Researcher: The target is a prolyl 4-hydroxylase alpha subunit Fe(2+) 2OG dioxygenase domain-containing protein from Cystobacterineae.

Target sequence: MIRATAKSSPGSPATSSPRPERPSGFFITDYADSIFGPVPSPKPEVFPASATAWTRLASVSEALHATLRREFIEGGRVPHLCLTDALFPERAEALHQALRDARFVRHHHGPYPLHIAPLHQQEPSALTDFCAWLKSADGAAFHAALVGWPEPLETRQVQVSRMDVGEFFPEHRDTDEEGLAVVYNFTRPWEDRFGGVLTFRHPEVDADMMRVPPLFNSVFIFRARGAPHRVTEWTSEARGHQRYSVTAFILAKR

Starting binder: MRIPTDEEYEEMLELVFEVAEEAGFDVEELEELRDLLKLEDDDEKAWLDEDGDKKVYSLMIAKPDGSIVFVDVTKDGDDATLEYEVEEN

Modelled complex:
């Protein structure tokens, strides 16, 4: 499913923020007709075979893949792609359980009042397998190919995070280097009143320009260079629930 | 705040040992610190936060024995400070 974050005009049911409302699948016909001339036939893309163990995105048609690449580029000031049903359901469920069972530590130092799971201190699980894939050359190549990134990328860091009530990510930018931030969300349940919303700041005014809820089994991929953002507080309304995410920073080789 | 470049990461490590030496760490203490900061994998997290001339480096290293090393190194003009701790289990 492809989702727009812009606010609708009066009389339209669409909203400016993403919302959990669709069953599985991709919705490739949301775009207005392109004003571009004929596009050369895209070259066949071969995703790494290892990706087929995690996601049906590795098996999408060339037509759908072309749409995803176009959606990424046309994401505005921050090129991005937001997809629901990112991983096979059984993988997402196993990951959710592994996250609930994982060892998390409170990050006492630095600016982030949140919990991090140190991967070398976890028992083997769906989580450790998924993170190993994200760190691999195949994992990096898959995400670069999915959005049509023109250069080879490599995974620099994978972060597994949990937010409890009162925690947040203050405004920051991930890197000054080119590449992708890839955010997989495994938060369930989620409602607007829970917060935990990935929120990008407008570069010219003191206002938010894009809000990305942490929908279960969704992936949000964005151009990481110079994109200031924050994650809003996990509110007291979310008591008894946690926000879980797995983020890969897949950056240009130095 | 961001992920440091490789050069900035090496700068951070150099600063850690410079501050430790100025604080009077002997050879054994410096070697213990070097062992704590030794990396084997990708569970290391490093961040750089800049506020004018002030730089704060933050580092988290998860060790195989279940301990976690936290390091904060601050550079503010000619002044520098090092704080670190090891959390068990």
């Amino acid at each position: 499913m492809i989702r727009a974050t812009a606010k609708s005009s009066p009389g339209s049911p669409a909203t400016s923020s993403p919302r959990p409302e669709r069953p599985s699948g991709f919705f490739i016909t949301d775009y207005a007709d392109s004003i571009f001339g004929p596009v050369p036939s895209p070259k066949p893309e071969v995703f790494p075979a290892s990706a087929t163990a995690w996601t049906r995105l590795a098996s999408v048609s060339e037509a759908l893949h072309a749409t995803l690449r176009r959606e990424f580029i046309e994401g505005g000031r921050v090129p991005h792609l937001c997809l629901t049903d990112a991983l096979f359901p059984e993988r997402a469920e196993a990951l959710h359980q592994a996250l609930r069972d994982a060892r998390f530590v409170r990050h006492h130092h630095g600016p982030y009042p949140l919990h991090i799971a140190p991967l070398h201190q976890q028992e083997p699980s769906a989580l450790t397998d998924f993170c190993a894939w994200l760190k691999s050359a195949d994992g990096a190549a898959f995400h670069a190919a999915l959005v049509g990134w023109p250069e080879p990328l490599e995974t620099r860091q994978v972060q597994v995070s949990r937010m409890d009530v009162g925690e947040f990510f203050p405004e920051h930018r991930d890197t000054d280097e080119e590449g992708l931030a890839v955010v997989y969300n495994f938060t369930r349940p989620w409602e607007d009143r829970f917060g935990g919303v990935l929120t990008f700041r407008h570069p010219e005014v003191d206002a938010d320009m894009m809000r990305v809820p942490p929908l279960f089994n969704s992936v949000f991929i964005f151009r990481a260079r110079g994109a200031p953002h924050r994650v809003t507080e996990w509110t007291s309304e979310a008591r008894g629930h946690q926000r879980y995410s797995v983020t890969a920073f897949i950056l240009a080789k130095r | 705040m961001r992920i440091p470049t490789d050069e900035e990461y090496e700068e951070m490590l150099e600063l850690v040992f410079e501050v430790a030496e100025e604080a009077g760490f002997d050879v054994e203490e410096l070697e213990e610190l070097r062992d704590l900061l030794k990396l084997e994998d990708d569970d290391e997290k490093a961040w750089l936060d800049e506020d004018g001339d002030k730089k704060v480096y933050s580092l988290m290293i998860a060790k195989p024995d279940g301990s976690i090393v936290f390091v904060d190194v601050t550079k503010d003009g000619d002044d520098a400070t090092l704080e670190y701790e090891v959390e068990e289990n």

Modeller: All the structures and binding outcomes here are computed predictions, not measurements.

Researcher: The first trial is I68G, in the binder's third strand. How does it fare?

Modeller: It is a large predicted loss. Ile68 rests against the target's Val105, and with glycine the binder has no reliable placement. Removing the side chain probably costs a hydrophobic contact, and glycine may also loosen the strand. The starting design remains the baseline.

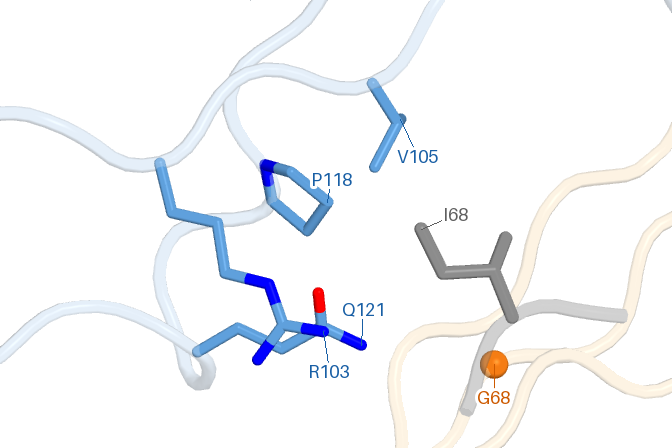
I68G near the target's Val105, Pro118 and Gln121, with the old side chain gray, the new one orange and target residues blue. Dashes in these pictures mark polar contacts in a single prediction; some don't hold up in repeat predictions, and the text doesn't count them.

Researcher: What about E85D, in the fourth strand?

Modeller: It is predicted to be harmless, with no real gain. Glutamate and the shorter aspartate both only graze the target's His109, so little seems to depend on their reach. The baseline stays.

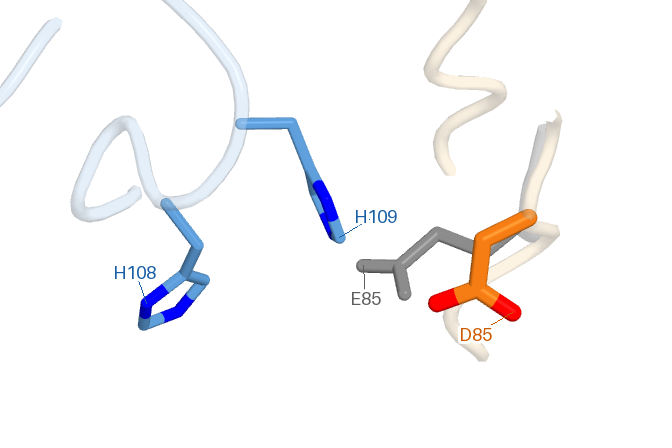
E85D near the target's His108 and His109.

Researcher: And D42S+D43E?

Modeller: The pair scores about level with the baseline and is not kept. The binder's loop residue 42 gives up a salt bridge to the target's Lys135 for a backbone hydrogen bond to His120. Glu43 does what aspartate did, lying against the target's Pro118, Leu119 and His120 and hydrogen bonding to the backbone of the latter two.

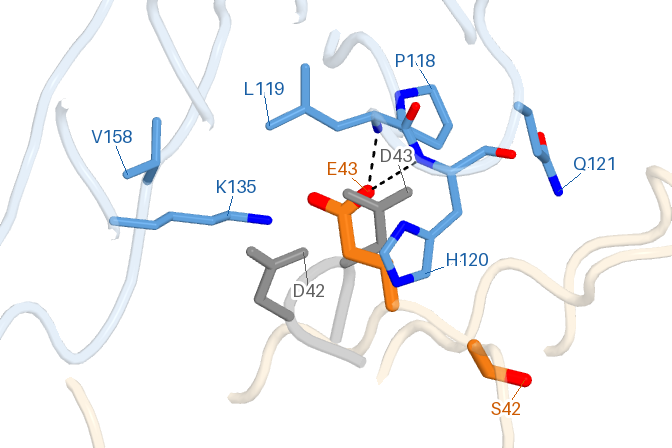
D42S+D43E near the target's Pro118, Leu119, His120 and Lys135.

Researcher: What happens with D42Y+W47Y+A62F?

Modeller: That is predicted to destabilize the complex, and it is dropped. In the baseline, Asp42 pairs with the target's Lys135, Trp47 contacts its Tyr112, and Ala62 sits against its Pro118 and Gln121. The variant's position is too uncertain to read new contacts. Phenylalanine might crowd the space alanine occupies, but any of the mutations could be responsible.

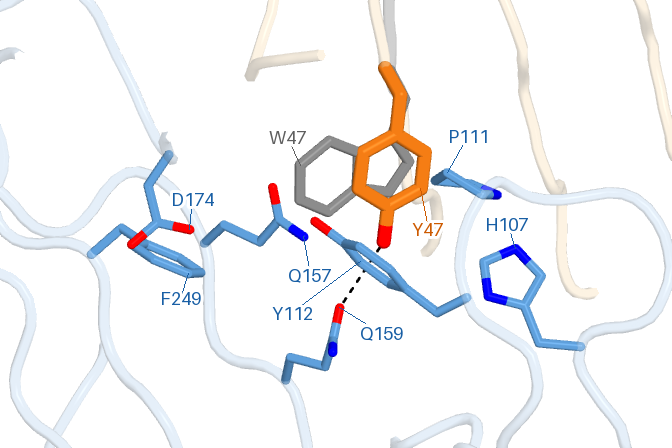
W47Y near the target's Pro111, Tyr112 and Gln157.

Researcher: Next is I3M, in the binder's N-terminal loop.

Modeller: This is a predicted gain and becomes the baseline. Met3 keeps isoleucine's backbone hydrogen bond to the target's Asp174 and its contact with Phe249, while also reaching Gln157. The longer, unbranched side chain probably fits this surface better. Elsewhere, the binder's Phe70 picks up the target's His108.

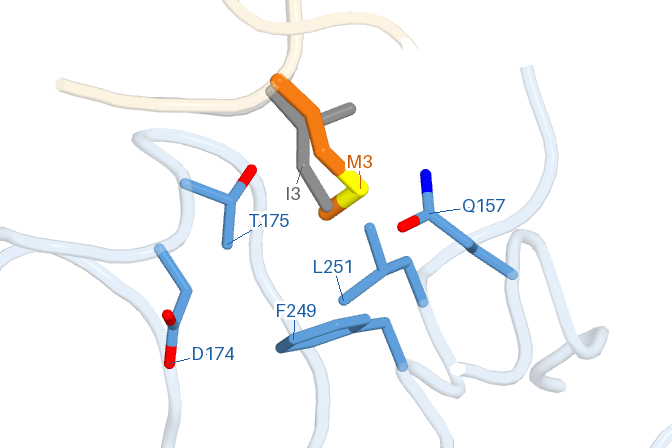
I3M near the target's Gln157, Asp174 and Phe249.

Researcher: How does M3L+D42W+G66H compare?

Modeller: It scores below the baseline, which stands. Leu3 retains the target's Asp174 and Phe249 but misses Gln157. Trp42 makes a backbone hydrogen bond to the target's His120, which aspartate only brushed. His66 contacts the target's Gln121 and bonds to it through the backbone, whereas glycine bonded to Arg103. Losing methionine's reach is a plausible cost, though it isn't isolated here.

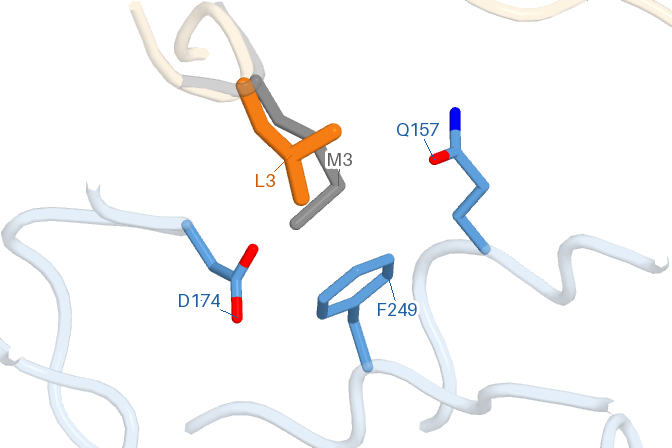
M3L near the target's Gln157, Asp174 and Phe249, with the old binder laid onto the new pose.

Researcher: Then K38L+K45F+D72H?

Modeller: Together they are predicted to stabilize the complex, and all are carried forward. The binder's loop position 38 has no lasting target contact as either residue. In the first strand, Phe45 gives up lysine's hydrogen bond to the backbone of the target's Val158, keeps Gln157 and Gln159, and adds Ile116, a natural hydrophobic partner for the ring. His72 stays against the target's His109 without aspartate's hydrogen bond. The binder's Asp43 and Glu44 also gain hydrogen bonds, to the target's His120 and Gln157 respectively. Phe45 is an appealing explanation, but the credit belongs to the set.

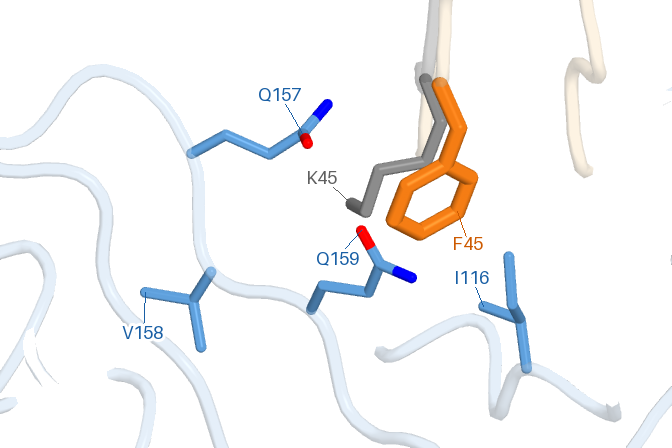
K45F near the target's Ile116, Gln157, Val158 and Gln159.

Researcher: What does the charge reversal E44K do?

Modeller: It is predicted to be tolerated, without improving on the baseline, so Glu44 stays. This position bonds to the target's Gln157 through its backbone, which lysine can do too. The binder's Asp43 loses contact with the target's Pro118 and Leu119, and Gly66 its bond to Arg103, at no evident cost.

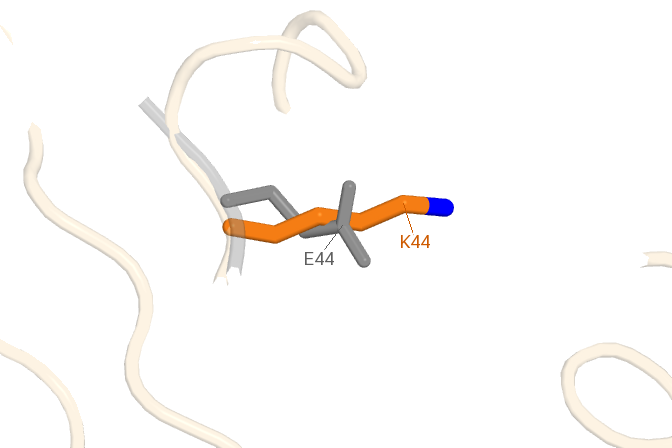
E44K, with no target residue close enough to be drawn.

Researcher: And M1Q+A46L+E87H?

Modeller: A predicted loss, so the baseline is unchanged. Gln1 keeps methionine's contacts with the target's Tyr112 and His172 and the backbone bond to Arg173, but loses Pro111. Leu46 just skims the target's Gln157, where alanine had no steady partner. His87 drops glutamate's hydrogen bond to the target's His108. A more polar first residue may suit the surrounding rings less well, although the effects can't be separated.

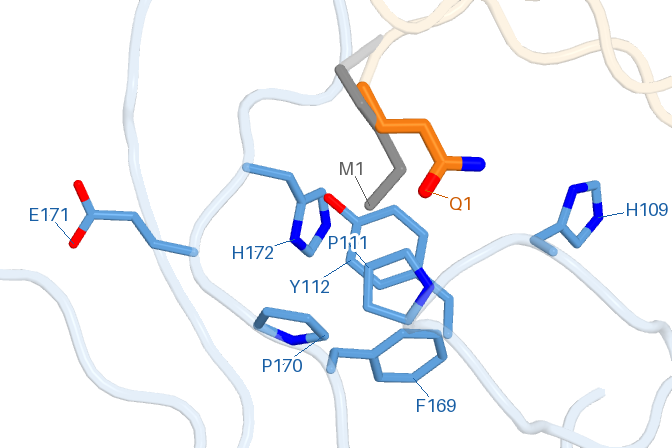
M1Q near the target's Pro111, Tyr112 and His172.

Researcher: What comes of D43E+F70L+E87K?

Modeller: This combination is predicted to be advantageous and becomes the baseline. Glu43 still grips the target's Pro118–His120 stretch, and its longer side chain now forms a salt bridge with Lys135. Leu70 touches the target's His107, where phenylalanine also spanned His108 and His109. Lys87 loses the bond to the target's His108 and lies loosely by Val105 and Arg106. The binder shifts, bringing Met1 and Trp47 against the target's His109 and Arg2 against Asp174, while Met1 leaves Tyr112 and Arg173. D43E brought no predicted gain alongside D42S, so any benefit from it probably depends on context.

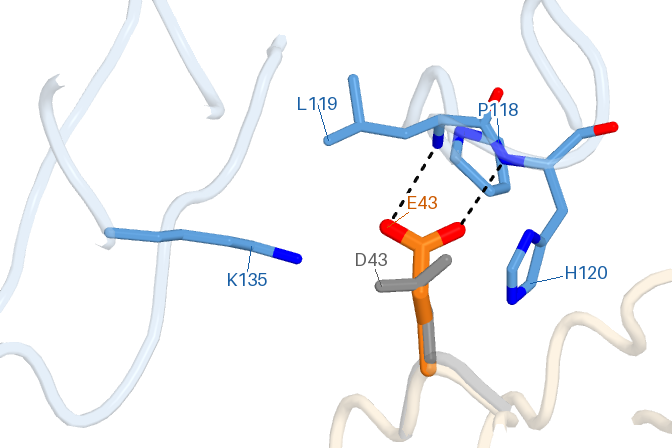
D43E near the target's Pro118, Leu119, His120 and Lys135, with the old binder laid onto the new pose.

Researcher: How about R2Y+A46P+V71L?

Modeller: It is predicted to be harmful and is set aside. Tyr2 removes a like-charge pairing with the target's Arg173, but also loses arginine's salt bridge to Asp176 and contact with Asp174. Pro46, like alanine, hardly meets the target's Gln157, and proline can disrupt a strand. Leu71 loses valine's faint contact with the target's His107. The binder moves, and Glu43's salt bridge to the target's Lys135 breaks. Any of these could contribute.

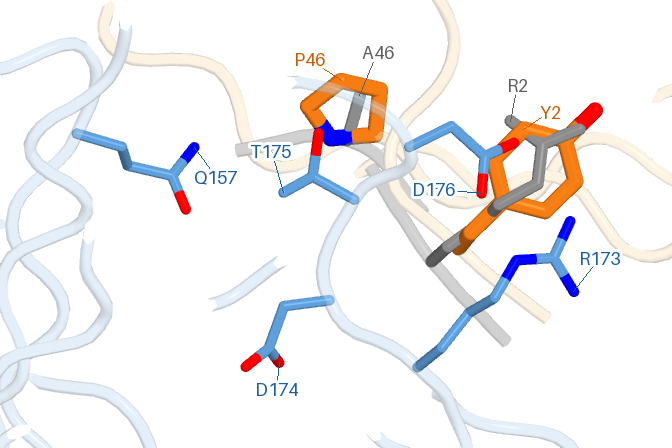
R2Y+A46P near the target's Gln157, Arg173, Asp174 and Asp176.

Researcher: What about L48D+T81V?

Modeller: The pair scores far below the baseline and is discarded, with no dependable binding arrangement emerging. Leu48 only grazed the target's His109 and Thr81 had no steady contact, so the interface doesn't explain this. Putting a charge in place of a strand leucine might disturb the binder's own fold.

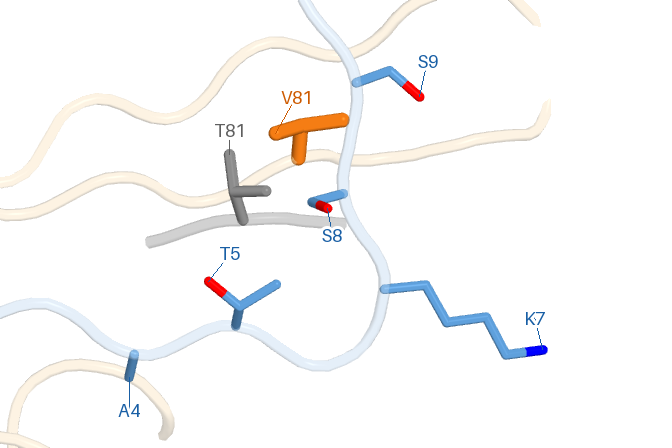
T81V near the target's Ala4, Thr5 and Lys7, with the variant laid onto the earlier design's pose.

Researcher: Next, I68V+H72N, both in the third strand.

Modeller: They are predicted to be helpful, and both enter the baseline. Val68 preserves isoleucine's contacts with the target's Val105 and Gln121, supplying the hydrophobic side chain that glycine lacked. Asn72 keeps histidine's hydrogen bonds to the target's His108, including its backbone, but no longer leans on His107. The binder's Val71 gains a backbone bond to that His107, and Leu70 reaches the target's Val105. The smaller side chains may jointly let the strand settle closer.

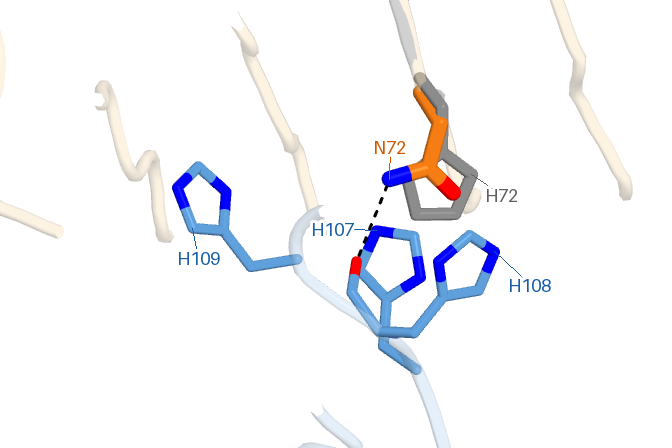
H72N near the target's His107, His108 and His109.

Researcher: And A62K+D78Q?

Modeller: That is predicted to be severely damaging, and the baseline holds. Ala62 nestles against the target's Pro118 and His120, while Asp78 sits in a binder loop without a steady partner. The variant can't be placed with confidence. As with phenylalanine earlier, a bulky residue at 62 may not fit, though neither substitution appears alone.

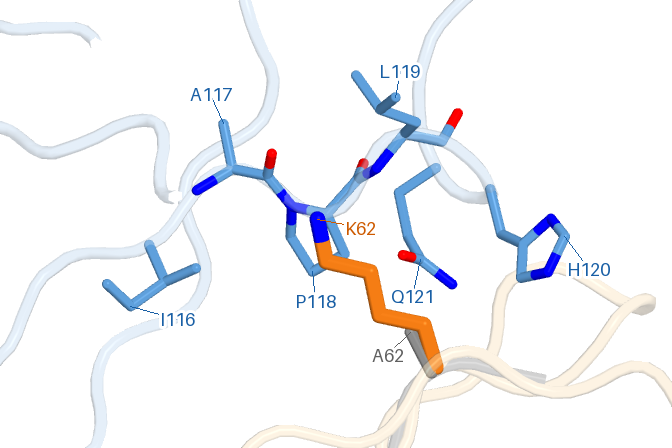
A62K near the target's Pro118, His120 and Gln121, with the variant laid onto the earlier design's pose.

Researcher: What does L48I+L70F do?

Modeller: It brings a large predicted loss and is not adopted. Ile48 loses leucine's slight touch on the target's His109. Phe70 keeps the target's His107 but loses Val105. The binder shifts, separating its Arg2, Glu43 and Asp49 from the target's Asp174, Lys135 and His109 respectively, despite new contacts with Gln121. Earlier baselines accommodated Phe70, so either the ring no longer suits this arrangement or the change at 48 is costly.

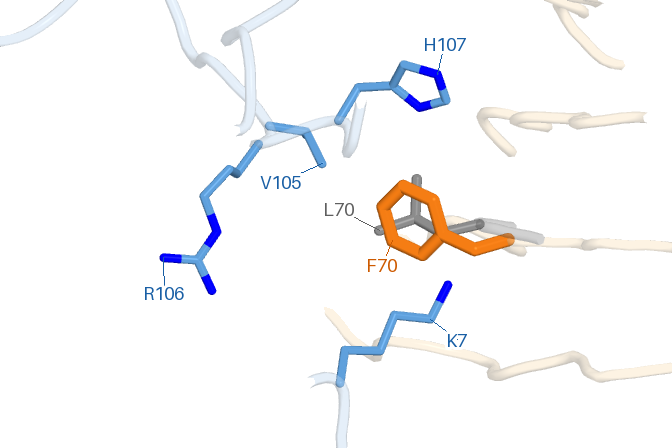
L70F near the target's Val105, Arg106 and His107.

Researcher: Which design is best overall?

Modeller: The one carrying I3M+K38L+D43E+K45F+I68V+F70L+D72N+E87K relative to the start. It is predicted to bind far better than the starting design, with a confidently modelled interface.

Final binder: MRMPTDEEYEEMLELVFEVAEEAGFDVEELEELRDLLLLEDDEEFAWLDEDGDKKVYSLMIAKPDGSVVLVNVTKDGDDATLEYEVKEN

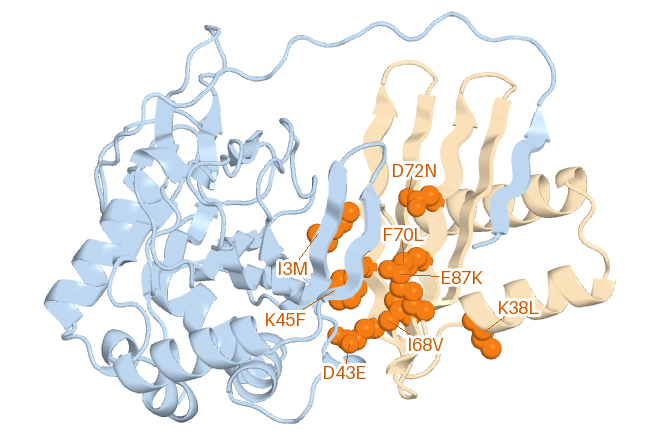
The whole final complex, with the target pale blue, the binder pale orange and side chains that differ from the start as orange spheres.

Researcher: So what does this target want from a binder?

Modeller: The predictions favor an N-terminal loop lying along the target's His172–Asp174, with Met1, Arg2 and a flexible hydrophobic Met3 against Phe249. I3M is the only gain traced to a single mutation. The binder's Asp6 adds a salt bridge to the target's Arg254.

In the first strand, they favor an acidic residue at 43, with glutamate bonding to the target's Leu119–His120 backbone and reaching Lys135. Aromatic Phe45 and Trp47 cover the target's Ile116, with Trp47 also meeting His109 and Leu114.

Along the target's Val105–His109 strand, they favor modest hydrophobic side chains, the binder's Val68 and Leu70, followed by a hydrogen-bonding Asn72. The binder's Ala62 appears best left small beside the target's Pro118.

The clearest thing to avoid is glycine at binder position 68. Bulk at 62, replacing Leu48 or Arg2, and proline at 46 also accompany predicted losses, although always with other mutations.